The starting design is an antibody Fv that sits against low calcium response locus protein R of Yersinia pestis, touching it mostly through heavy-chain loops. All structures and binding changes here are computed predictions, not experimental observations.

Target: MMADPLIPWLTEHGLVCHPHTLSGTPISLGSAFQLAGLKLAWRVEIEQRRVWIVLIQRVEQRRGLKNPFAALYMLANAARAVLGPDYYLYGNVDVLAGSSLSTQRLAHFYRRWTGAKELSTGWFSLKVSQVITLSNMKKRQNNGFA

Starting design: VH: QVQLQESGPGLVKPSETLSLTCTVSGFSFTLYIIHWVRQAPGKGLEWLGVITNLGRTAYNTPFTSRLTISVDTSKNQFSLKLSSVTAADTAVYYCARDRYDVMEHWGQGTLVTVSS VL: EIVLTQSPDFQSVTPKEKVTITCRASQSVGDNLHWYQQKPDQSPKLLIKHASELASGIPSRFSGSGSGTDFTLTINSLEAEDAATYYCQQSYSGPITFGQGTKLEIK

In silico complex, binder last:
Amino acid sequence: MMADPLIPWLTEHGLVCHPHTLSGTPISLGSAFQLAGLKLAWRVEIEQRRVWIVLIQRVEQRRGLKNPFAALYMLANAARAVLGPDYYLYGNVDVLAGSSLSTQRLAHFYRRWTGAKELSTGWFSLKVSQVITLSNMKKRQNNGFA
Amino acid sequence: QVQLQESGPGLVKPSETLSLTCTVSGFSFTLYIIHWVRQAPGKGLEWLGVITNLGRTAYNTPFTSRLTISVDTSKNQFSLKLSSVTAADTAVYYCARDRYDVMEHWGQGTLVTVSS
Amino acid sequence: EIVLTQSPDFQSVTPKEKVTITCRASQSVGDNLHWYQQKPDQSPKLLIKHASELASGIPSRFSGSGSGTDFTLTINSLEAEDAATYYCQQSYSGPITFGQGTKLEIK
């Protein structure tokens, strides 16, 4: 299995990346990191020019609001920097495990917060060239959502 | 909505190769992870193996020498070949789509009888 | 290989009764244990995922509990349509394995 092309960039930006496997098998589904209390797993599909979001899962209990988009923005910035502006992130809002928000409210937040395009109920794409960087979203306020 | 349909010959002679196809239809923007599971008449479920739409496989240990699972991504078709079959391979064969480590959607199954 | 042992193998039950089926794993599987229902001449149908999460479209009379090695499927008011064979399945460690099944019949 060739290493994921985003890992060097993500490592340079302070993230620890690990393989993400299909449980009960040695099959790798992609790579994962943790950021802001969430585990985000992804796989790059070069032929389809997309980064597939395999899983977004809460891994810490927290009081108050948390920014579910920090990990997604980090991944999108890695993809834009490494793969180029013509890539898309693809995923389903149902992968955000542990969220207290309904699927409809999560879809609303994804559209309003990221500019993602809904392809079908709960399925989204986000062109990486359109990602607003964390530095542009009042970085000192820890990205406003909390 | 994901739909799975198994197809194959129904009858296979001993020592020959059993060949099955699972056709997957539905929304095409997702990763397909397809398990093959069989059930001998009156018996329980037996996991055979799994494949992703990128062709990566894992097989149950007793089958590693006889079983090949493959995929044709242009047709969303997953194939199973089991060589050197005996009467013990008579079973209903299912394909099932995995989502989040769970076999969420199952095909209707196809009976394969191994008989002279 | 992780062996899953279900109990009982067979149970004849009266409608409206509460039914419990157990699944014991030969080693810990965390919450990576799932339950399936198989009616006569039909394919298996997912009931419970990850020990306790009800699958989409499954009636609320079904529930699951447990973690580690001991798991329970509960049907809180049995209906005639619940006559079926029930299987537990683990996805913690390869190979993926199923329990031997529990057949429920209606009296």

Binder residues are marked HC (heavy chain) or LC (light chain), unmarked residues are the target's, and numbering is sequential along each chain. HC Asp101 hydrogen-bonds to Ser23 in a target loop, while LC Ser91 and LC Gly94 make backbone bonds with Gly24. HC Ile33 and HC Val50 cover neighboring Leu22. Elsewhere, HC Thr30 meets Trp52, HC Leu54 meets Arg43, and HC Tyr100 meets Val95.

Does the HC I33F/Y100V plus LC S91T variant enhance binding? The original residues touch Leu22, Leu29, Val95 and Gly24. No, it reduces predicted binding. No reliable pose emerges, so contacts cannot explain the loss.

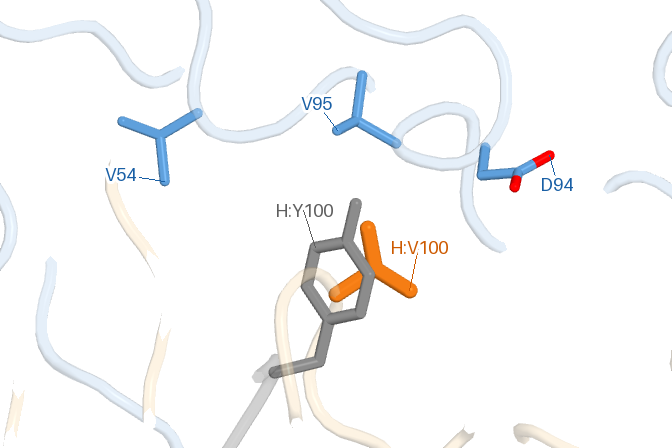
HC Y100V beside Val54, Asp94 and Val95, with the old side chain gray, the new one orange and target residues blue. In every panel, a dashed line is a polar contact in that particular model; the description keeps to bonds found in a majority of the models.

Would HC L31K/R56H plus LC S93A be preferred over the starting design? HC Leu31 grazes Leu29 and Trp52, HC Arg56 rests on Met1, and LC Ser93 brushes Gly24. No, the starting design probably binds better in the model. HC Lys31 forms a salt bridge with Glu45 but lies near positive Arg43, which may offset the attraction.

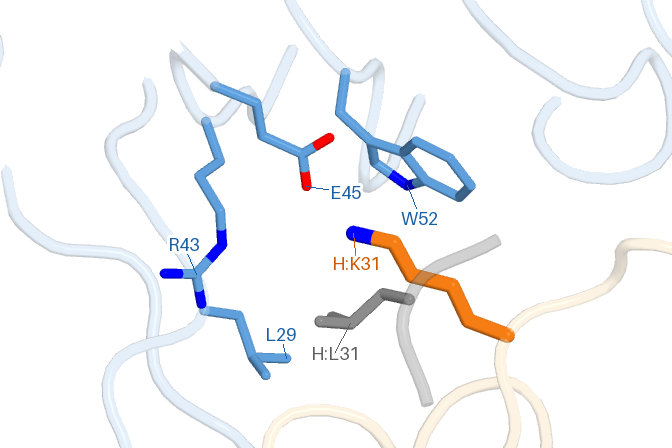
HC L31K among Leu29, Arg43, Glu45 and Trp52.

True or false: HC T57M/D101T plus LC S93E would boost affinity? HC Asp101 bonds to Ser23, while the other two skim Ile27 and Gly24. False; predicted affinity probably goes down. HC Thr101 makes no lasting contact, suggesting that threonine cannot replace aspartate's carboxylate as a hydrogen-bond acceptor here.

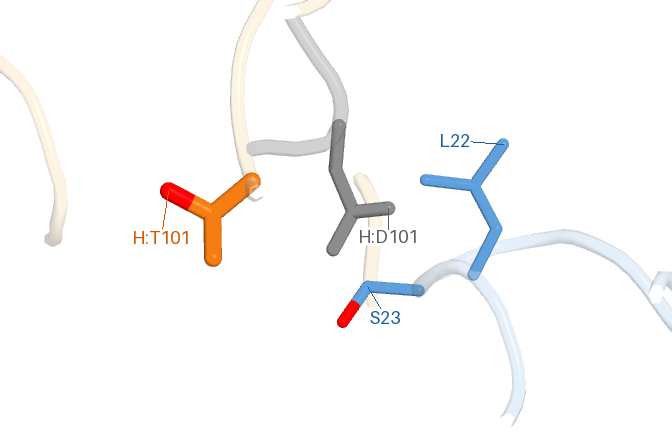
HC D101T with Leu22 and Ser23.

Does HC F27M/F29I/T30N/D101R improve or worsen binding? HC Phe27 has no regular partner; the others touch Trp123 (faintly), Trp52 and Ser23. It greatly worsens predicted binding. The pose is uncertain, though reversing the charge beside Ser23 is a plausible contributor.

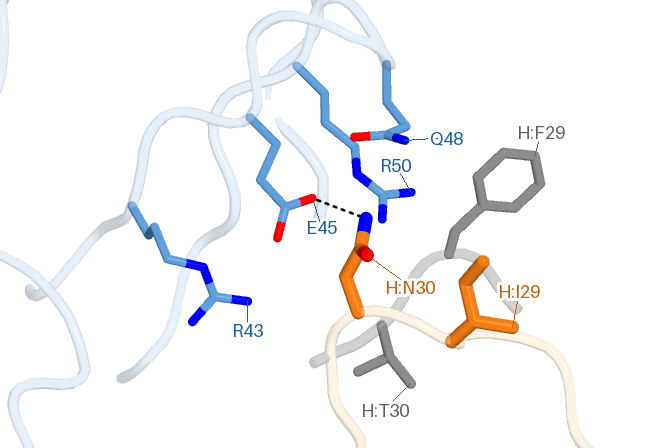
HC F29I/T30N, with the old binder overlaid on the new pose near Arg43, Glu45 and Arg50.

Does HC S28R/Y100H plus LC I96Y enhance binding? HC Ser28 lacks a stable contact, HC Tyr100 lies on Val95, and LC Ile96 grazes Gly24 and Thr25. Yes, it enhances predicted binding and becomes the best design so far, on which further swaps are made. HC His100 touches Leu55, Val95 and Ala97, while HC Arg28 brushes Trp52 and Trp123. LC Tyr96 bonds to the Ser23 backbone and leans on Ser23 and Thr25. Broader contact by both rings may explain the gain, but neither is tested alone.

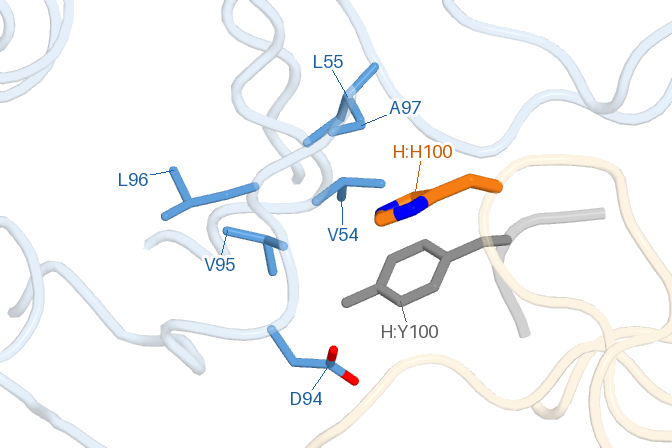
HC Y100H among Leu55, Asp94, Val95 and Ala97.

Would HC R28S plus LC S91G/Y92K/Y96I be preferred over the best design so far? LC Ser91 and LC Tyr96 bond to Ser23, LC Tyr92 skims Gly24, and HC Arg28 skims Trp52 and Trp123. No; neither is predicted to bind better. LC Ile96 loses contact, but LC Gly91 bonds to the Gly24 backbone and HC Thr30 to Arg43 and Glu45, perhaps compensating.

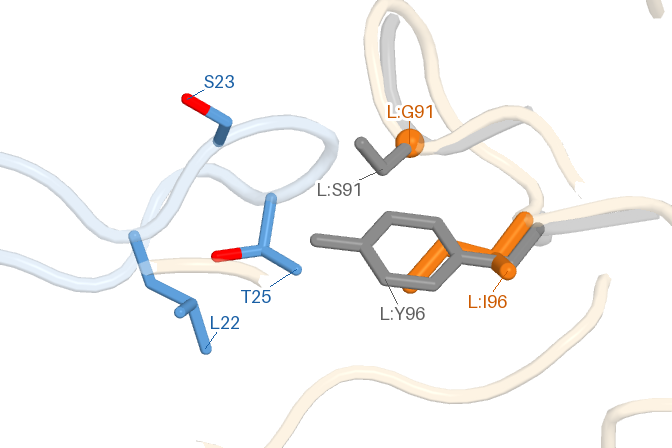
LC S91G/Y96I beside Leu22, Ser23 and Thr25.

True or false: HC R28S/F29Y/R99K would boost affinity? HC Arg28 lightly touches Trp52 and Trp123, HC Phe29 rests on Trp52, and HC Arg99 forms a salt bridge with Asp94. False; predicted affinity stays about level. HC Lys99 keeps the bridge, so either positive side chain seems to serve, and HC Ser28 bonds to Asn92.

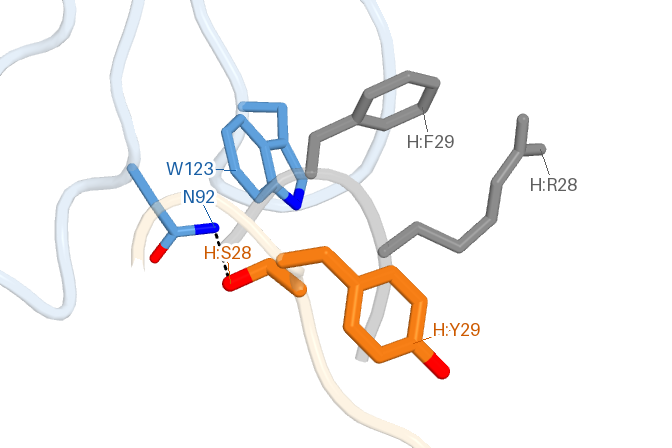
HC R28S/F29Y, with the old binder overlaid on the new pose near Asn92 and Trp123.

Can you tell whether HC F29Y plus LC S91P/G94T improves or worsens binding? The outgoing residues contact Trp52, Ser23 and Gly24, respectively. Neither; it looks neutral in the model. HC Tyr29 settles against Asn92 and Trp123. Both LC positions keep their backbone bonds, which may be why they tolerate new side chains.

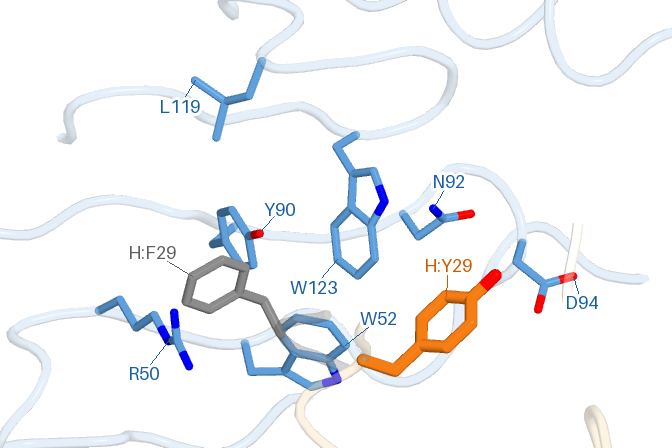
HC F29Y among Trp52, Asn92 and Trp123.

Does HC F27K/R99H/H100I enhance binding? HC Phe27 grazes Trp123, HC Arg99 pairs with Asp94, and HC His100 spans Leu55, Val95 and Ala97. No, predicted binding is essentially unaltered. HC Lys27 takes over the Asp94 salt bridge and HC Ile100 still meets Leu55 and Ala97, apparently an even trade.

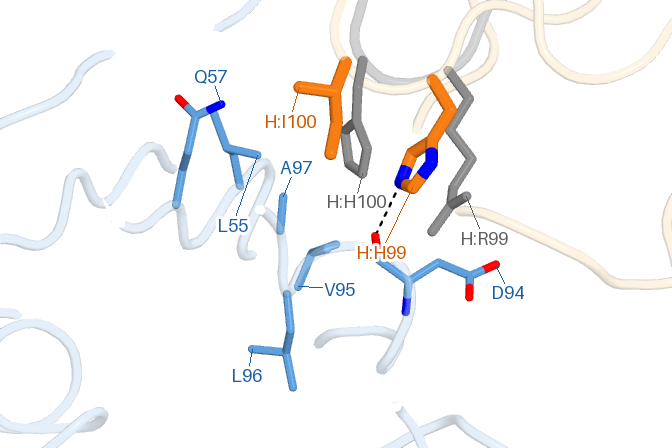
HC R99H/H100I beside Leu55, Asp94, Val95 and Ala97.

Would HC T30S/V50W/D101S plus LC N32Y be preferred over the best design so far? HC Thr30 touches Trp52 and Trp123, HC Val50 covers Leu22, and HC Asp101 bonds to Ser23, which LC Asn32 brushes. No, the best design so far is predicted to bind far better. The variant has no dependable pose, so crowding at Leu22 and a lost Ser23 bond are only possibilities.

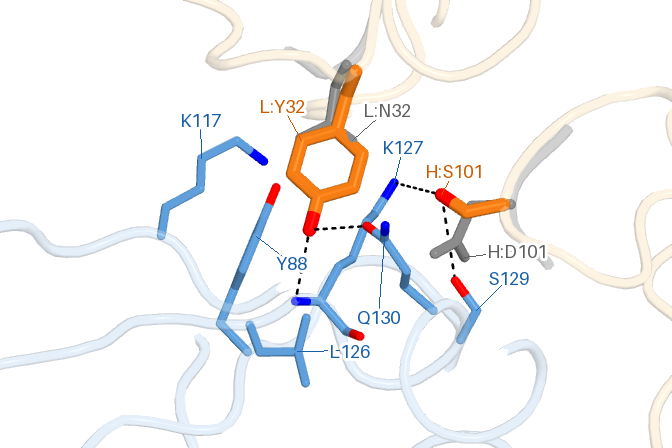
LC N32Y and HC D101S, with the old binder overlaid on the new pose near Tyr88, Lys117 and Lys127.

True or false: HC F29K/R99L plus LC S91H/Y96L would boost affinity? The outgoing HC residues engage Trp52 and Asp94, and both LC residues bond to Ser23. False; computed affinity stays roughly level. HC Lys29 now supplies the Asp94 salt bridge and LC His91 bonds to the Ser23 backbone, plausibly covering for what the two leucines give up.

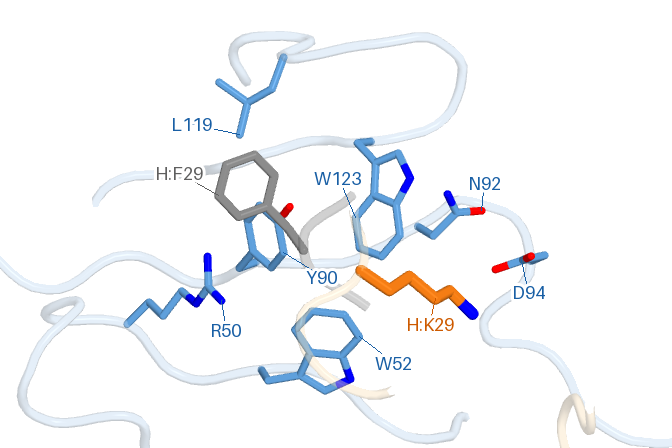
HC F29K among Trp52, Asp94 and Trp123.

Does HC F29G/T30G plus LC G94A improve or worsen binding? Both HC residues lie on Trp52, HC Thr30 also meets Trp123, and LC Gly94 bonds to Gly24. It improves predicted binding, and these swaps are carried forward. LC Ala94 keeps the backbone bond, while the glycines only skim the target. The contacts do not explain the gain, although glycine may let the HC loop settle more easily.

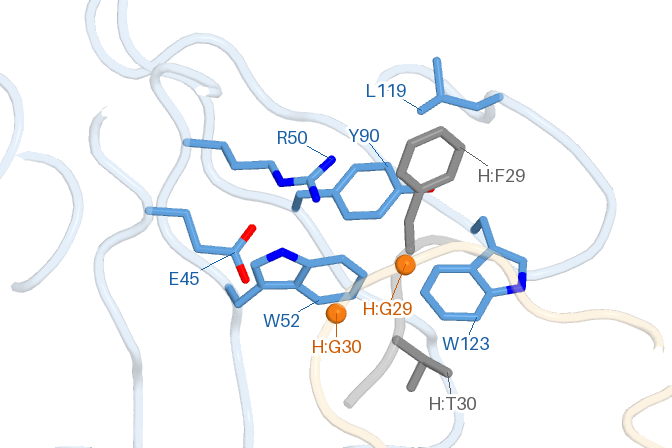
HC F29G/T30G near Glu45, Arg50, Trp52 and Trp123.

Does HC T52V/R56K/H100N enhance binding? HC Thr52 grazes Ile27 and Leu29, HC Arg56 touches Ile27 and bonds to Ser28, and HC His100 now bonds to the Asp94 backbone while covering Val95 and Ala97. No, it reduces predicted binding. HC Val52 fits more closely against Ile27 and Leu29, but HC Lys56 loses the Ser28 bond and HC Asn100 makes only glancing contacts. Asparagine may be too small and polar for that largely hydrophobic patch.

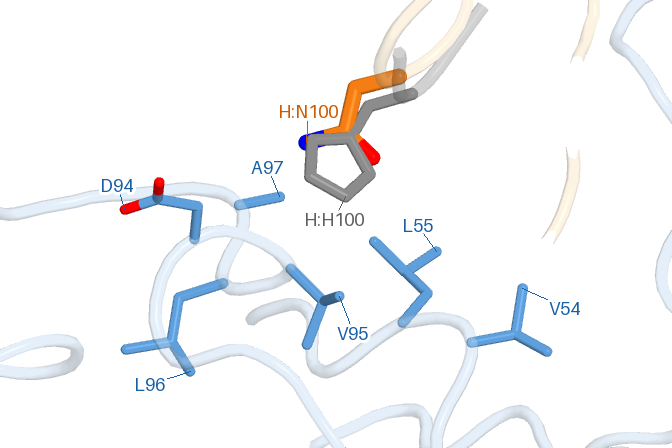
HC H100N beside Leu55, Asp94, Val95 and Ala97.

Would HC L54Y/R56D/A58L plus LC S93K be preferred over the best design so far? HC Leu54 rests on Arg43, and HC Arg56 sits near that same positive residue while contacting Ile27 and Ser28. HC Ala58 brushes Ile27, and LC Ser93 brushes Gly24. Yes, it is predicted to bind better, and the swaps are kept. HC Tyr54 retains Arg43 and adds a hydrogen bond to Glu45, while HC Leu58 reaches Thr25. HC Asp56 and LC Lys93 touch only lightly. The added contacts and relief of repulsion near Arg43 may all contribute.

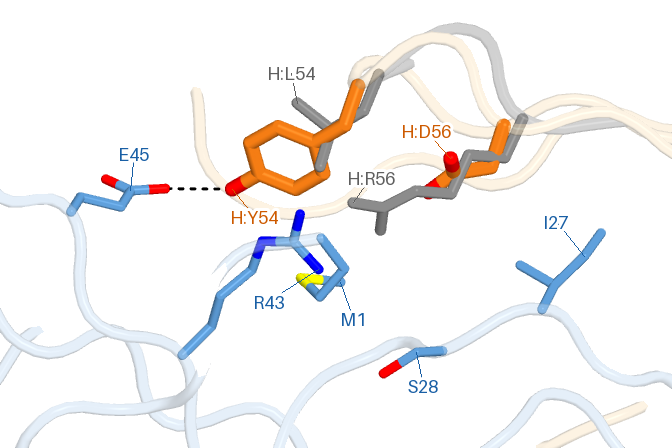
HC L54Y/R56D with Ile27, Ser28, Arg43 and Glu45.

The best design overall carries HC S28R/F29G/T30G/L54Y/R56D/A58L/Y100H and LC S93K/G94A/I96Y. It is predicted to bind far better than the start, with moderate confidence in its modelled interface.

Final design: VH: QVQLQESGPGLVKPSETLSLTCTVSGFRGGLYIIHWVRQAPGKGLEWLGVITNYGDTLYNTPFTSRLTISVDTSKNQFSLKLSSVTAADTAVYYCARDRHDVMEHWGQGTLVTVSS VL: EIVLTQSPDFQSVTPKEKVTITCRASQSVGDNLHWYQQKPDQSPKLLIKHASELASGIPSRFSGSGSGTDFTLTINSLEAEDAATYYCQQSYKAPYTFGQGTKLEIK

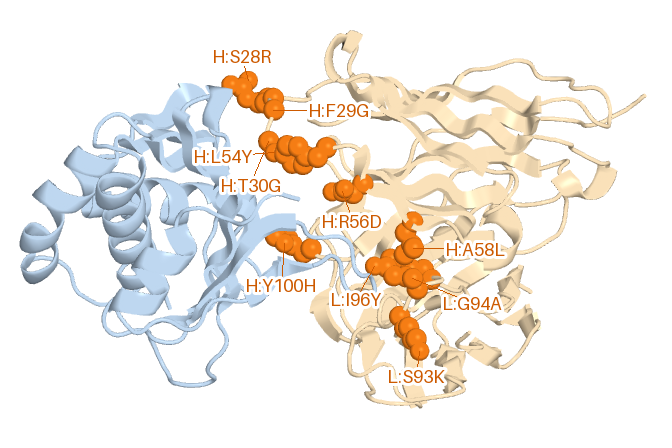
The whole final complex, with the target pale blue, the binder pale orange and side chains that differ from the start as orange spheres.

The predictions favor a binder that holds the Leu22 to Thr25 loop through hydrogen bonds from HC Asp101, LC Tyr96 and the backbones of LC Ser91 and LC Ala94, though those LC positions accept other side chains. Aliphatic residues at HC 31, 33, 50 and 58 cover Leu22, Thr25 and Leu29. Around Asp94, the predictions favor a positive partner, supplied by HC Arg99 or a nearby lysine, with histidine or isoleucine at HC 100 against the adjacent hydrophobic patch. HC Tyr54 suits Arg43 and Glu45, and HC Arg28 reaches Ser120 and Trp123 beside glycines at HC 29 and 30.

The predictions argue against replacing HC Asp101, putting bulky aromatics at HC 33 or 50, shrinking HC 100 to valine or asparagine, and placing positive charge near Arg43. Because every swap comes with others, each of these preferences remains an inference.